# Shaping an antibody interface against homoserine dehydrogenase

The starting design was an antibody Fv modelled against homoserine dehydrogenase from Nocardiaceae, possibly just one domain of it. The heavy chain lay across a helical face of the target, and both chains reached an adjacent charged loop. The structures and outcomes described here were predicted by computation, and none was measured in an experiment.

Target sequence: MEQSFRSPSLHASRFVILVAQFVDRRISADHFSAQFRELERSDSGYLDREISGIVRKLSVDVGAYRGDVNLLGVDYIDAEQLWRASGEAFRDLLTLQSQLLGREAG

Starting design: VH: QVQLVQSGAEVKKPGASVKVSCKGSGYDFWLTYIHWVRQAPGQRLEWIGEILTLAGLTRYNQKFKGRVTLTVDISASTAYMELSSLRSEDTAVYYCARRILMEFELDIWGQGTLVTVSS VL: DVVMTQSPLSLPVTPGEPASISCRSSQSLLDDIFSNGPNWYLQKPGQSPQLLIYGASNRFSGVPDRFSGSGSGTDFTLKISRVEAEDVGVYYCMQMDQDSTTFGQGTKVEIK

This is the structural model for those sequences.
Amino acid sequence: MEQSFRSPSLHASRFVILVAQFVDRRISADHFSAQFRELERSDSGYLDREISGIVRKLSVDVGAYRGDVNLLGVDYIDAEQLWRASGEAFRDLLTLQSQLLGREAG
Amino acid sequence: QVQLVQSGAEVKKPGASVKVSCKGSGYDFWLTYIHWVRQAPGQRLEWIGEILTLAGLTRYNQKFKGRVTLTVDISASTAYMELSSLRSEDTAVYYCARRILMEFELDIWGQGTLVTVSS
Amino acid sequence: DVVMTQSPLSLPVTPGEPASISCRSSQSLLDDIFSNGPNWYLQKPGQSPQLLIYGASNRFSGVPDRFSGSGSGTDFTLKISRVEAEDVGVYYCMQMDQDSTTFGQGTKVEIK
């Protein structure tokens, strides 16, 4: 039985699940970045505004990620930097979902 | 204070199911993982599985696949472990334990729940 | 799965003396960005486990400084510089990686 993220849309759930896999160290940065780009490509542009903002911010980091250490420069980031940025995005996504489910303290 | 409080001891017959609860307090329950670990009498600690509380994303030790289900009631800040088709060798103390996001240690443990399976 | 192997399995001690517990992993833990641990736990008689050391060498909050962890690669050690009566119980090393969470067999520390 598959457990899924409780989300307003199936597409948003896929981003959360993918980010969770990377943050939990189940997939490599190369695998994560490729799957993230594929998921972005399949996005129909209907994501909730706040979710879309978090995803777009992380997309900048995914775009800056380079797996080849010989290509690292001022404008590129490595796997550890991508992992930390993804952790921040993950906390933001979970916090937003908590607020949407009415779990805020008054 | 951060704590995990588990439901009380259970006595079950072979073939039955048990559902153990684990209520978190003093922290943001939905921003963490709950792991489940058991200890049969005189045996080592054995990992059962984990759940990312808000997302409901689970992983299971293959030894228990098909018999264990982890769930969460977010509104109650409570995680559950249900183990089905109980056998006498499932007699153990069952623990829940917390893992903070981006960390990889179990820092806070519940008090444990003794499940006794006897014919 | 990563196998965690402890030695000794039983360690009788005299209060005031040092104690040392070894943990060996079947795969390298500290030199891989996906390796997490080892973590050390103490389970006192009748109690749930409590975290002592995380990431091989970091003392958890409130843990006395007589406890220290060290090691790299596949070989790790927990040391107690001066054993106290309250330190009796079973000590476990644990690792968490992308596939599983696994514990050593435990080392029972008791007063002789």

Numbering runs sequentially along each chain and follows no antibody scheme. Binder residues are marked heavy or light, and all others belong to the target.

On the helical face, heavy Leu31, Leu52, Leu54 and Leu101 covered a hydrophobic patch around target Phe90 and Leu94, with heavy Trp30 against target Ser98. Heavy Met102 and Phe104 met target Trp83. Around the loop, heavy Arg99 formed a salt bridge with target Asp24, and heavy Glu50 formed another with target Arg26.

## The heavy loops and the helical face

The first mutant combined heavy L52F and T58I. With these in place, the binder was predicted to hold the target far more loosely. Heavy Leu52 had rested on target Phe90, while heavy Thr58 had no lasting contact. The mutant could not be placed reliably on the target. A rigid ring may have crowded Phe90, but the two mutations were not separated.

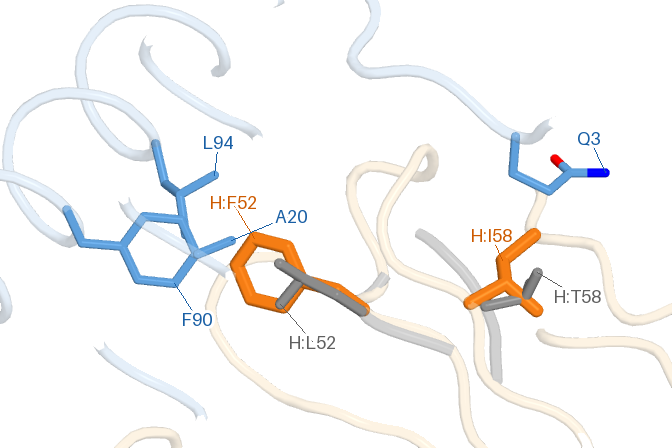
Heavy L52F and T58I, overlaid on the earlier pose near target Phe90 and Leu94, with old side chains gray, new ones orange and target residues blue. Only one of the repeated predictions is pictured each time, with dashes for its possible hydrogen bonds; the description keeps to bonds found in a majority of the models.

Heavy R59E and M102I with light I33W were computed to be strongly unfavorable for binding. Heavy Arg59 had sat beside the like charge of target Arg26, so glutamate was chemically plausible there. However, heavy Met102 had fitted among target Val23, Trp83, Gly87 and Arg91, a space that branched isoleucine may suit poorly. Light Ile33 had only grazed target Arg25. No dependable pose emerged to show the new contacts.

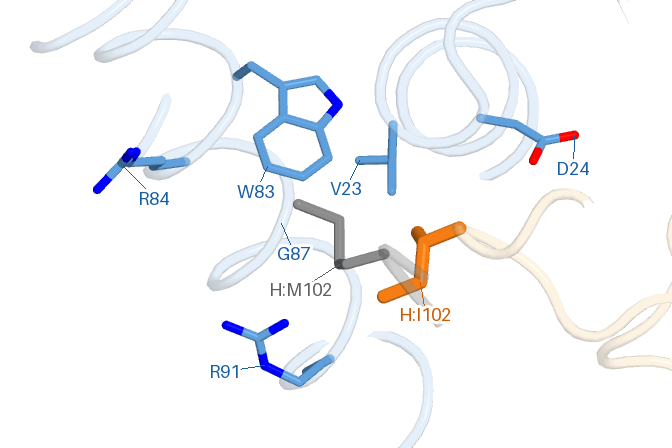
Heavy M102I among target Val23, Trp83, Gly87 and Arg91.

For heavy W30P and M102Y with light F34Y, the prediction was a large loss of binding. Proline removed the ring that had touched target Ser98, tyrosine replaced the flexible methionine by target Trp83, and the light-chain ring against target Arg25 and Ser28 gained a hydroxyl. The resulting placement was uncertain, so crowding near Trp83 remained only a possible cause.

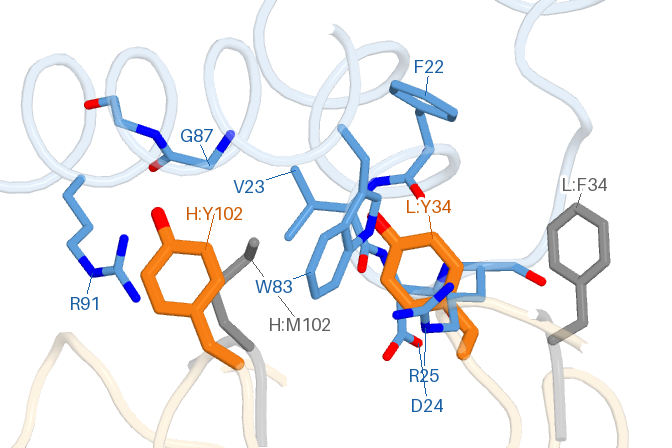
Heavy M102Y and light F34Y, overlaid on the earlier pose near target Val23, Arg25 and Trp83.

Incorporating heavy W30T and L52F was expected to reduce affinity sharply. The original side chains had met target Ser98 and Phe90, respectively, and their replacements gave no trustworthy pose. A second poor result with phenylalanine at heavy position 52 was consistent with crowding, without proving it.

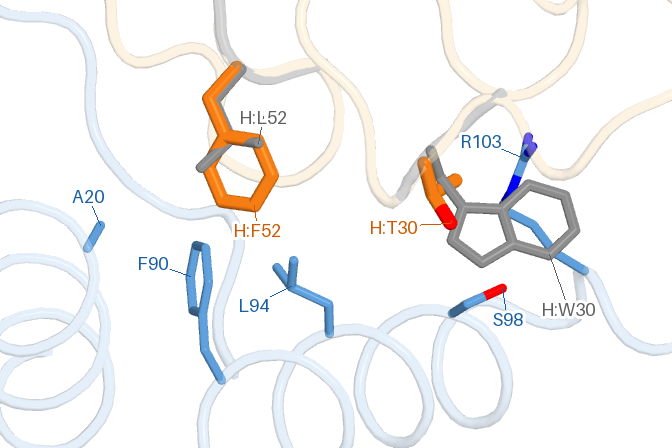
Heavy W30T and L52F, overlaid on the earlier pose near target Phe90, Leu94 and Ser98.

The mutant with heavy L52P and L54P was classed as greatly lowering predicted affinity. Between them, the leucines had covered target Phe90, Leu94, Gln97 and Ser98. Proline has less reach and restricts the backbone, so the pair may have both stripped this packing and distorted CDR-H2. No clear binding arrangement remained.

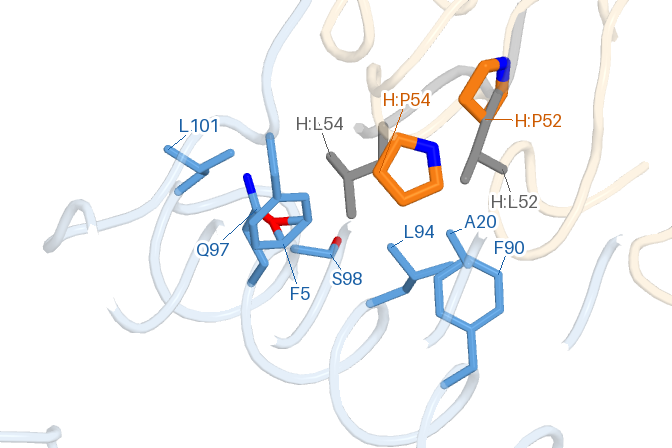
Heavy L52P and L54P, overlaid on the earlier pose near target Phe90, Leu94, Gln97 and Ser98.

Heavy W30T with Y33F gave a binder modelled as far looser than the working design, which was still the starting sequence. Heavy Trp30 had touched target Ser98, and heavy Tyr33 had lain against target Asp24. Phenylalanine lacks the hydroxyl that can hydrogen-bond to a carboxylate, which may have mattered, but the mutant's contacts could not be assigned.

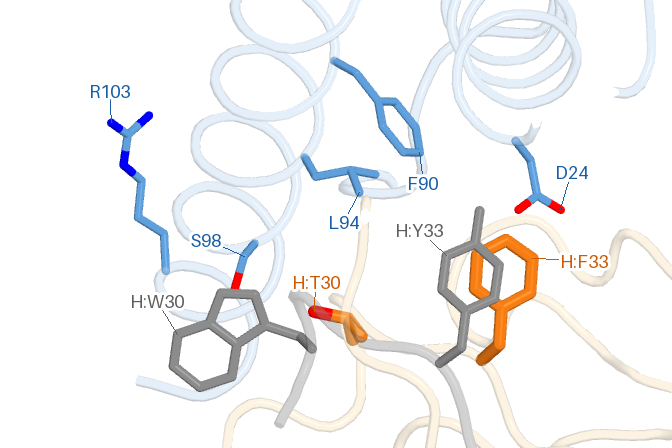
Heavy W30T and Y33F near target Asp24, Leu94 and Ser98.

## CDR-H3 beside target Trp83

Once heavy F104D and light T101Y were introduced, the binder was predicted to bind more loosely. Heavy Phe104 had packed against target Arg25 and Trp83. Aspartate kept neither contact, and the pose shifted. Light position 101 had no steady contact before or after. Despite the nearby arginine, a short acid apparently could not replace a ring's broad surface.

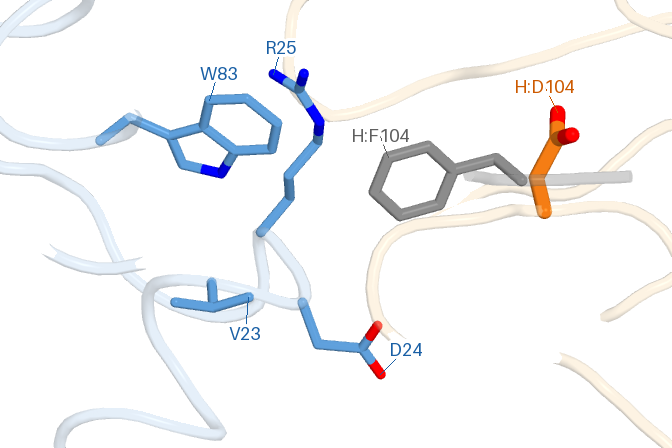
Heavy F104D near target Asp24, Arg25 and Trp83.

Heavy L54Y with F104R was highly unfavorable for computed binding. Tyrosine added bulk where leucine had met target Leu94, Gln97 and Ser98, and arginine put a positive charge where phenylalanine had met target Arg25. Crowding or repulsion could have been responsible, but there was no reliable pose to distinguish them.

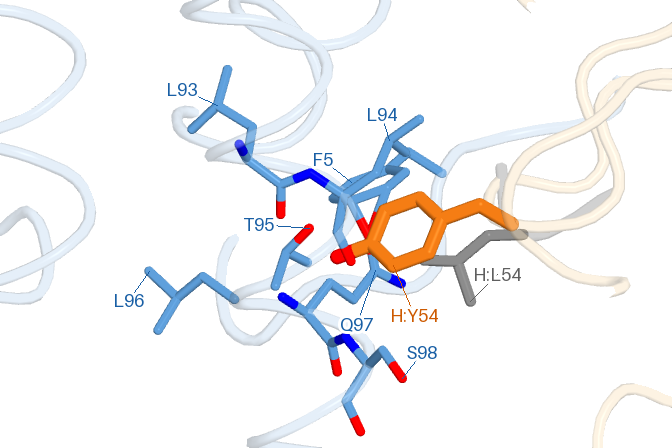
Heavy L54Y, overlaid on the earlier pose near target Leu94, Gln97 and Ser98.

The prediction for heavy W30L, M102E and F104L was a large loss of binding. The mutations removed aromatic rings beside target Ser98 and Trp83 and put a carboxylate in methionine's mostly nonpolar niche. Burying that charge may have been costly even with target Arg91 nearby, although the complex was too uncertain to show it.

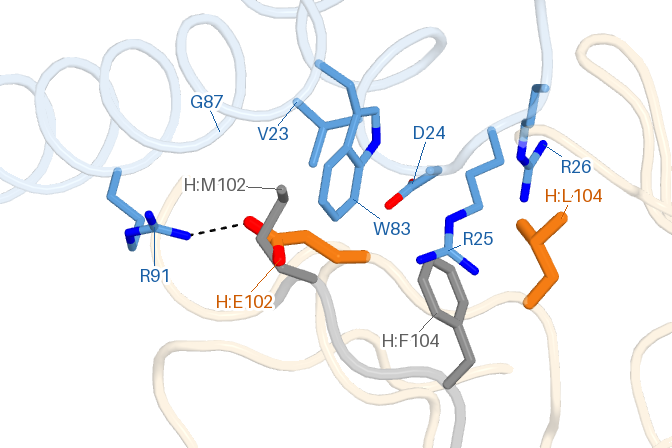
Heavy M102E and F104L near target Val23, Arg25, Trp83 and Arg91.

## Around target Leu94 and Ser98

Incorporating heavy L54V and T58V with light N36S was expected to boost affinity greatly. Heavy Val54 kept leucine's contacts with target Leu94, Gln97 and Ser98, and heavy Leu52 now reached Leu94 too. Heavy position 58 made no steady contact in either model, and light position 36 lost a faint touch on target Arg25. The shorter valine at heavy position 54 may have let CDR-H2 settle closer, though its effect was not isolated. All three mutations entered the working design.

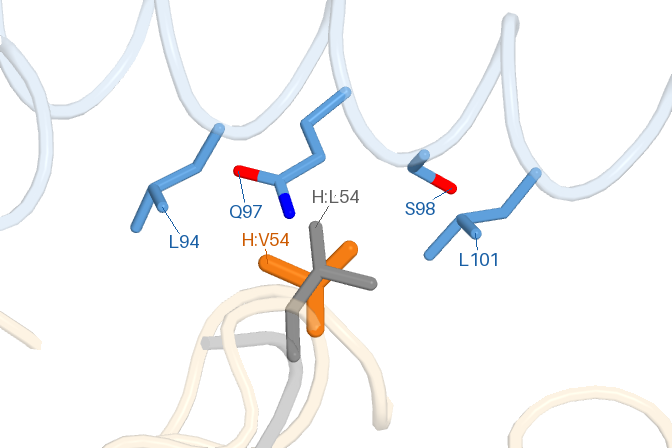
Heavy L54V beside target Leu94, Gln97, Ser98 and Leu101.

Heavy L31Y with R99N was classed as severely lowering predicted affinity. In the working design, heavy Leu31 lay on target Arg91 and Leu94, and heavy Arg99 paired with target Asp24. Neutral asparagine could not preserve that salt bridge, and tyrosine may have been too large for its site. The mutant had no well-defined pose and was set aside.

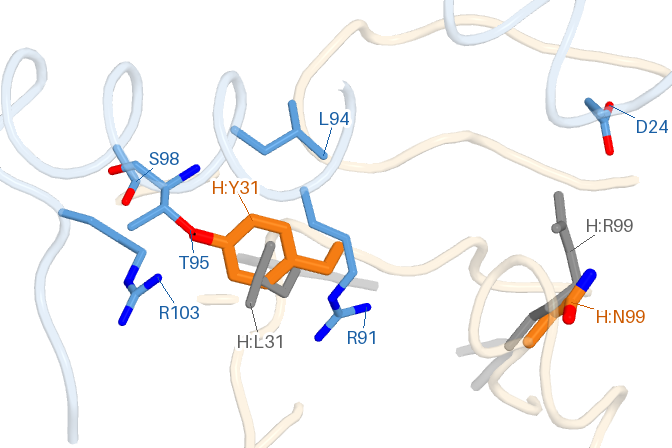
Heavy L31Y and R99N near target Asp24, Arg91 and Leu94.

Heavy W30L with light D97L gave a binder modelled as tighter than the working design. Heavy Trp30 had by then spanned target Leu94, Thr95 and Ser98, whereas leucine only brushed Ser98. Light position 97 skimmed target Arg25 both before and after.

The new contacts appeared elsewhere. Heavy framework Ile74 met target Leu101, light Ile33 met target Phe22, and light Phe34 made a backbone hydrogen bond to target Arg25, while heavy Leu57 left target Ile17. Removing bulk or charge may have allowed the interface to resettle. Both mutations were carried forward.

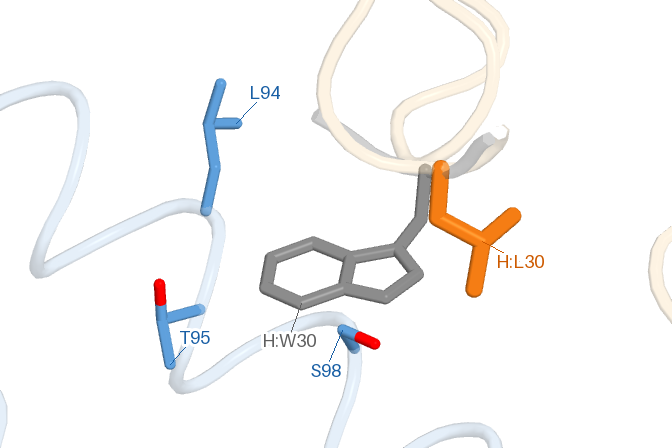
Heavy W30L beside target Leu94, Thr95 and Ser98.

## Target Asp24, Arg25 and Arg26

With heavy R99K and light F34I in place, the binder was predicted to bind about as before. Lysine kept the salt bridge to target Asp24 without arginine's close approach to target Arg26. Light Ile34 still packed against target Arg25 and Trp83 but lost the backbone hydrogen bond. Light Asp32 gained a salt bridge to Arg25, and heavy Leu57 regained target Ile17. These changes may have balanced out, and the working design was retained.

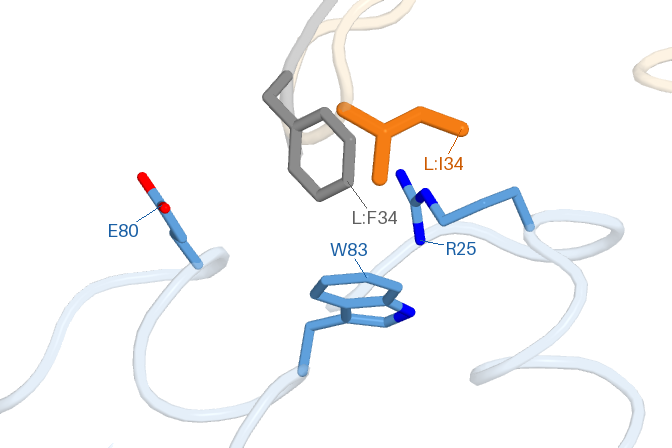
Light F34I near target Arg25, Glu80 and Trp83.

Heavy L30I with F104W was computed to be unfavorable for binding. Isoleucine, like leucine, hardly reached target Ser98. Tryptophan stayed on target Arg25 and Trp83 but lost the contact that heavy Phe104 now had with target Asp24. Heavy Leu101 gained target Phe90, while heavy Ile74 left target Leu101 and light Phe34 lost its hydrogen bond. The larger ring may have nudged the interface out of register.

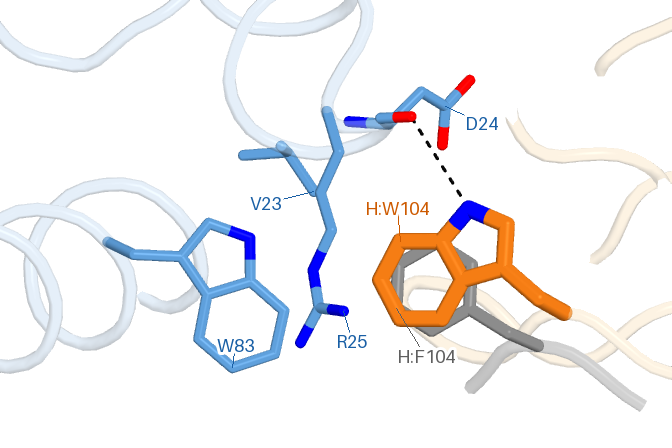
Heavy F104W near target Val23, Asp24, Arg25 and Trp83.

For heavy E50M and V54L with light F34G, the predicted result was a large loss of binding. Methionine removed a like charge near target Asp24 but scarcely touched it. Heavy Leu54 kept target Leu94 and Ser98 but lost Gln97, and heavy Leu101 moved from target Leu94 to Phe90. Light Gly34 retained the backbone hydrogen bond but had no side chain to cover target Arg25 and Trp83. Lost packing plausibly outweighed any electrostatic relief.

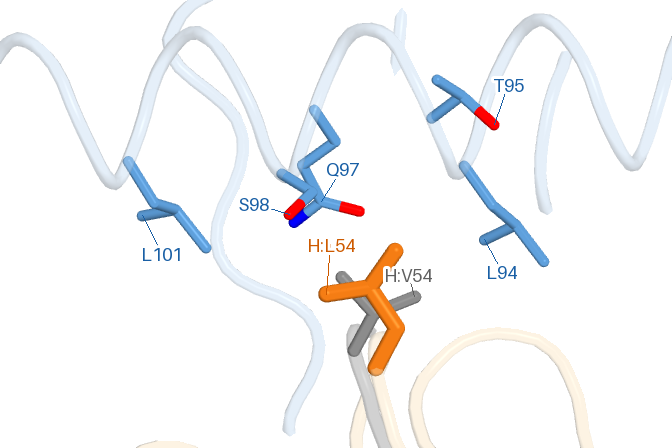
Heavy V54L near target Leu94, Thr95, Gln97 and Ser98.

Incorporating heavy V54L and R59Y with light L97R was expected to reduce affinity. Heavy Leu54 again missed target Gln97. Heavy Tyr59 stayed against target Arg26 without the like charge, and light Arg97 lost leucine's faint contact with target Arg25. Heavy Tyr33 gained packing on target Asp24, but heavy Ile74 left target Leu101. The result fitted a preference for valine at heavy position 54, although the other mutations may have contributed.

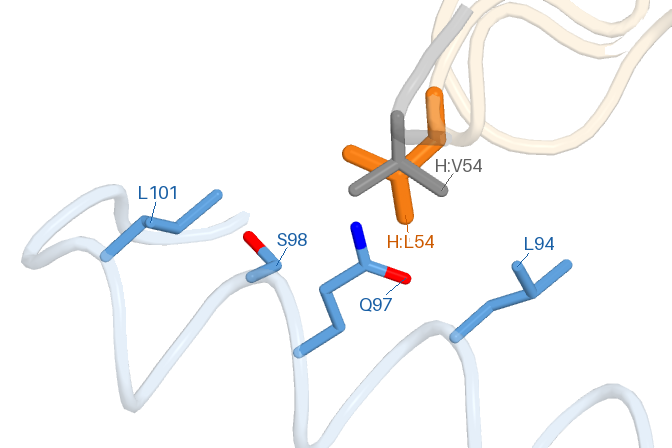
Heavy V54L beside target Leu94, Gln97, Ser98 and Leu101.

## What the target asked of a binder

The best design overall carried heavy W30L, L54V and T58V with light N36S and D97L. It was predicted to bind far better than the start, and its interface was modelled with confidence.

Final design: VH: QVQLVQSGAEVKKPGASVKVSCKGSGYDFLLTYIHWVRQAPGQRLEWIGEILTVAGLVRYNQKFKGRVTLTVDISASTAYMELSSLRSEDTAVYYCARRILMEFELDIWGQGTLVTVSS VL: DVVMTQSPLSLPVTPGEPASISCRSSQSLLDDIFSSGPNWYLQKPGQSPQLLIYGASNRFSGVPDRFSGSGSGTDFTLKISRVEAEDVGVYYCMQMLQDSTTFGQGTKVEIK

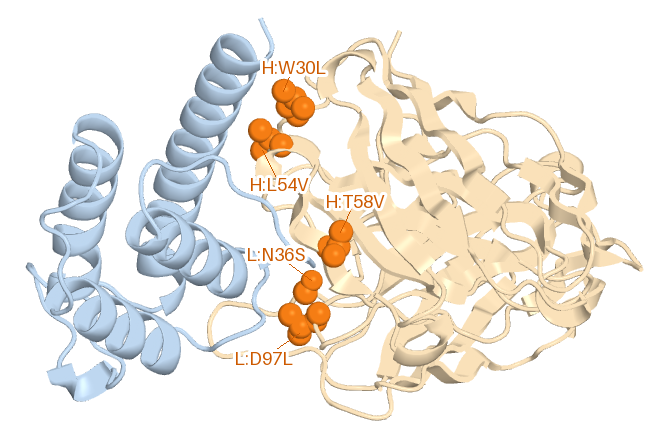
The final complex, with the target pale blue, the binder pale orange and side chains that differ from the start as orange spheres.

Every mutant combined several mutations, so preferences at single positions remained inferences. On the helical face around target Phe90 and Leu94, the predictions favored aliphatic side chains: leucine at heavy positions 31, 52 and 101, compact valine at heavy 54, and leucine over tryptophan at heavy 30 on the rim. Around target Trp83, they favored flexible heavy Met102, heavy Phe104, and a substantial hydrophobic residue at light 34, whether phenylalanine or isoleucine.

Around the charged loop, they favored a positive side chain at heavy 99, either arginine or lysine, to pair with target Asp24. In the best design, heavy Tyr33 also hydrogen-bonded to Asp24, light Asp31 formed a salt bridge with target Arg25, and light Phe34 and Gln98 made backbone hydrogen bonds to target Arg25 and Arg26, respectively.

The predictions disfavored mutants that put proline or aromatic rings at heavy 52 or 54, replaced heavy Met102, brought charge or extra bulk to heavy 104, neutralized heavy 99, or removed the side chain at light 34.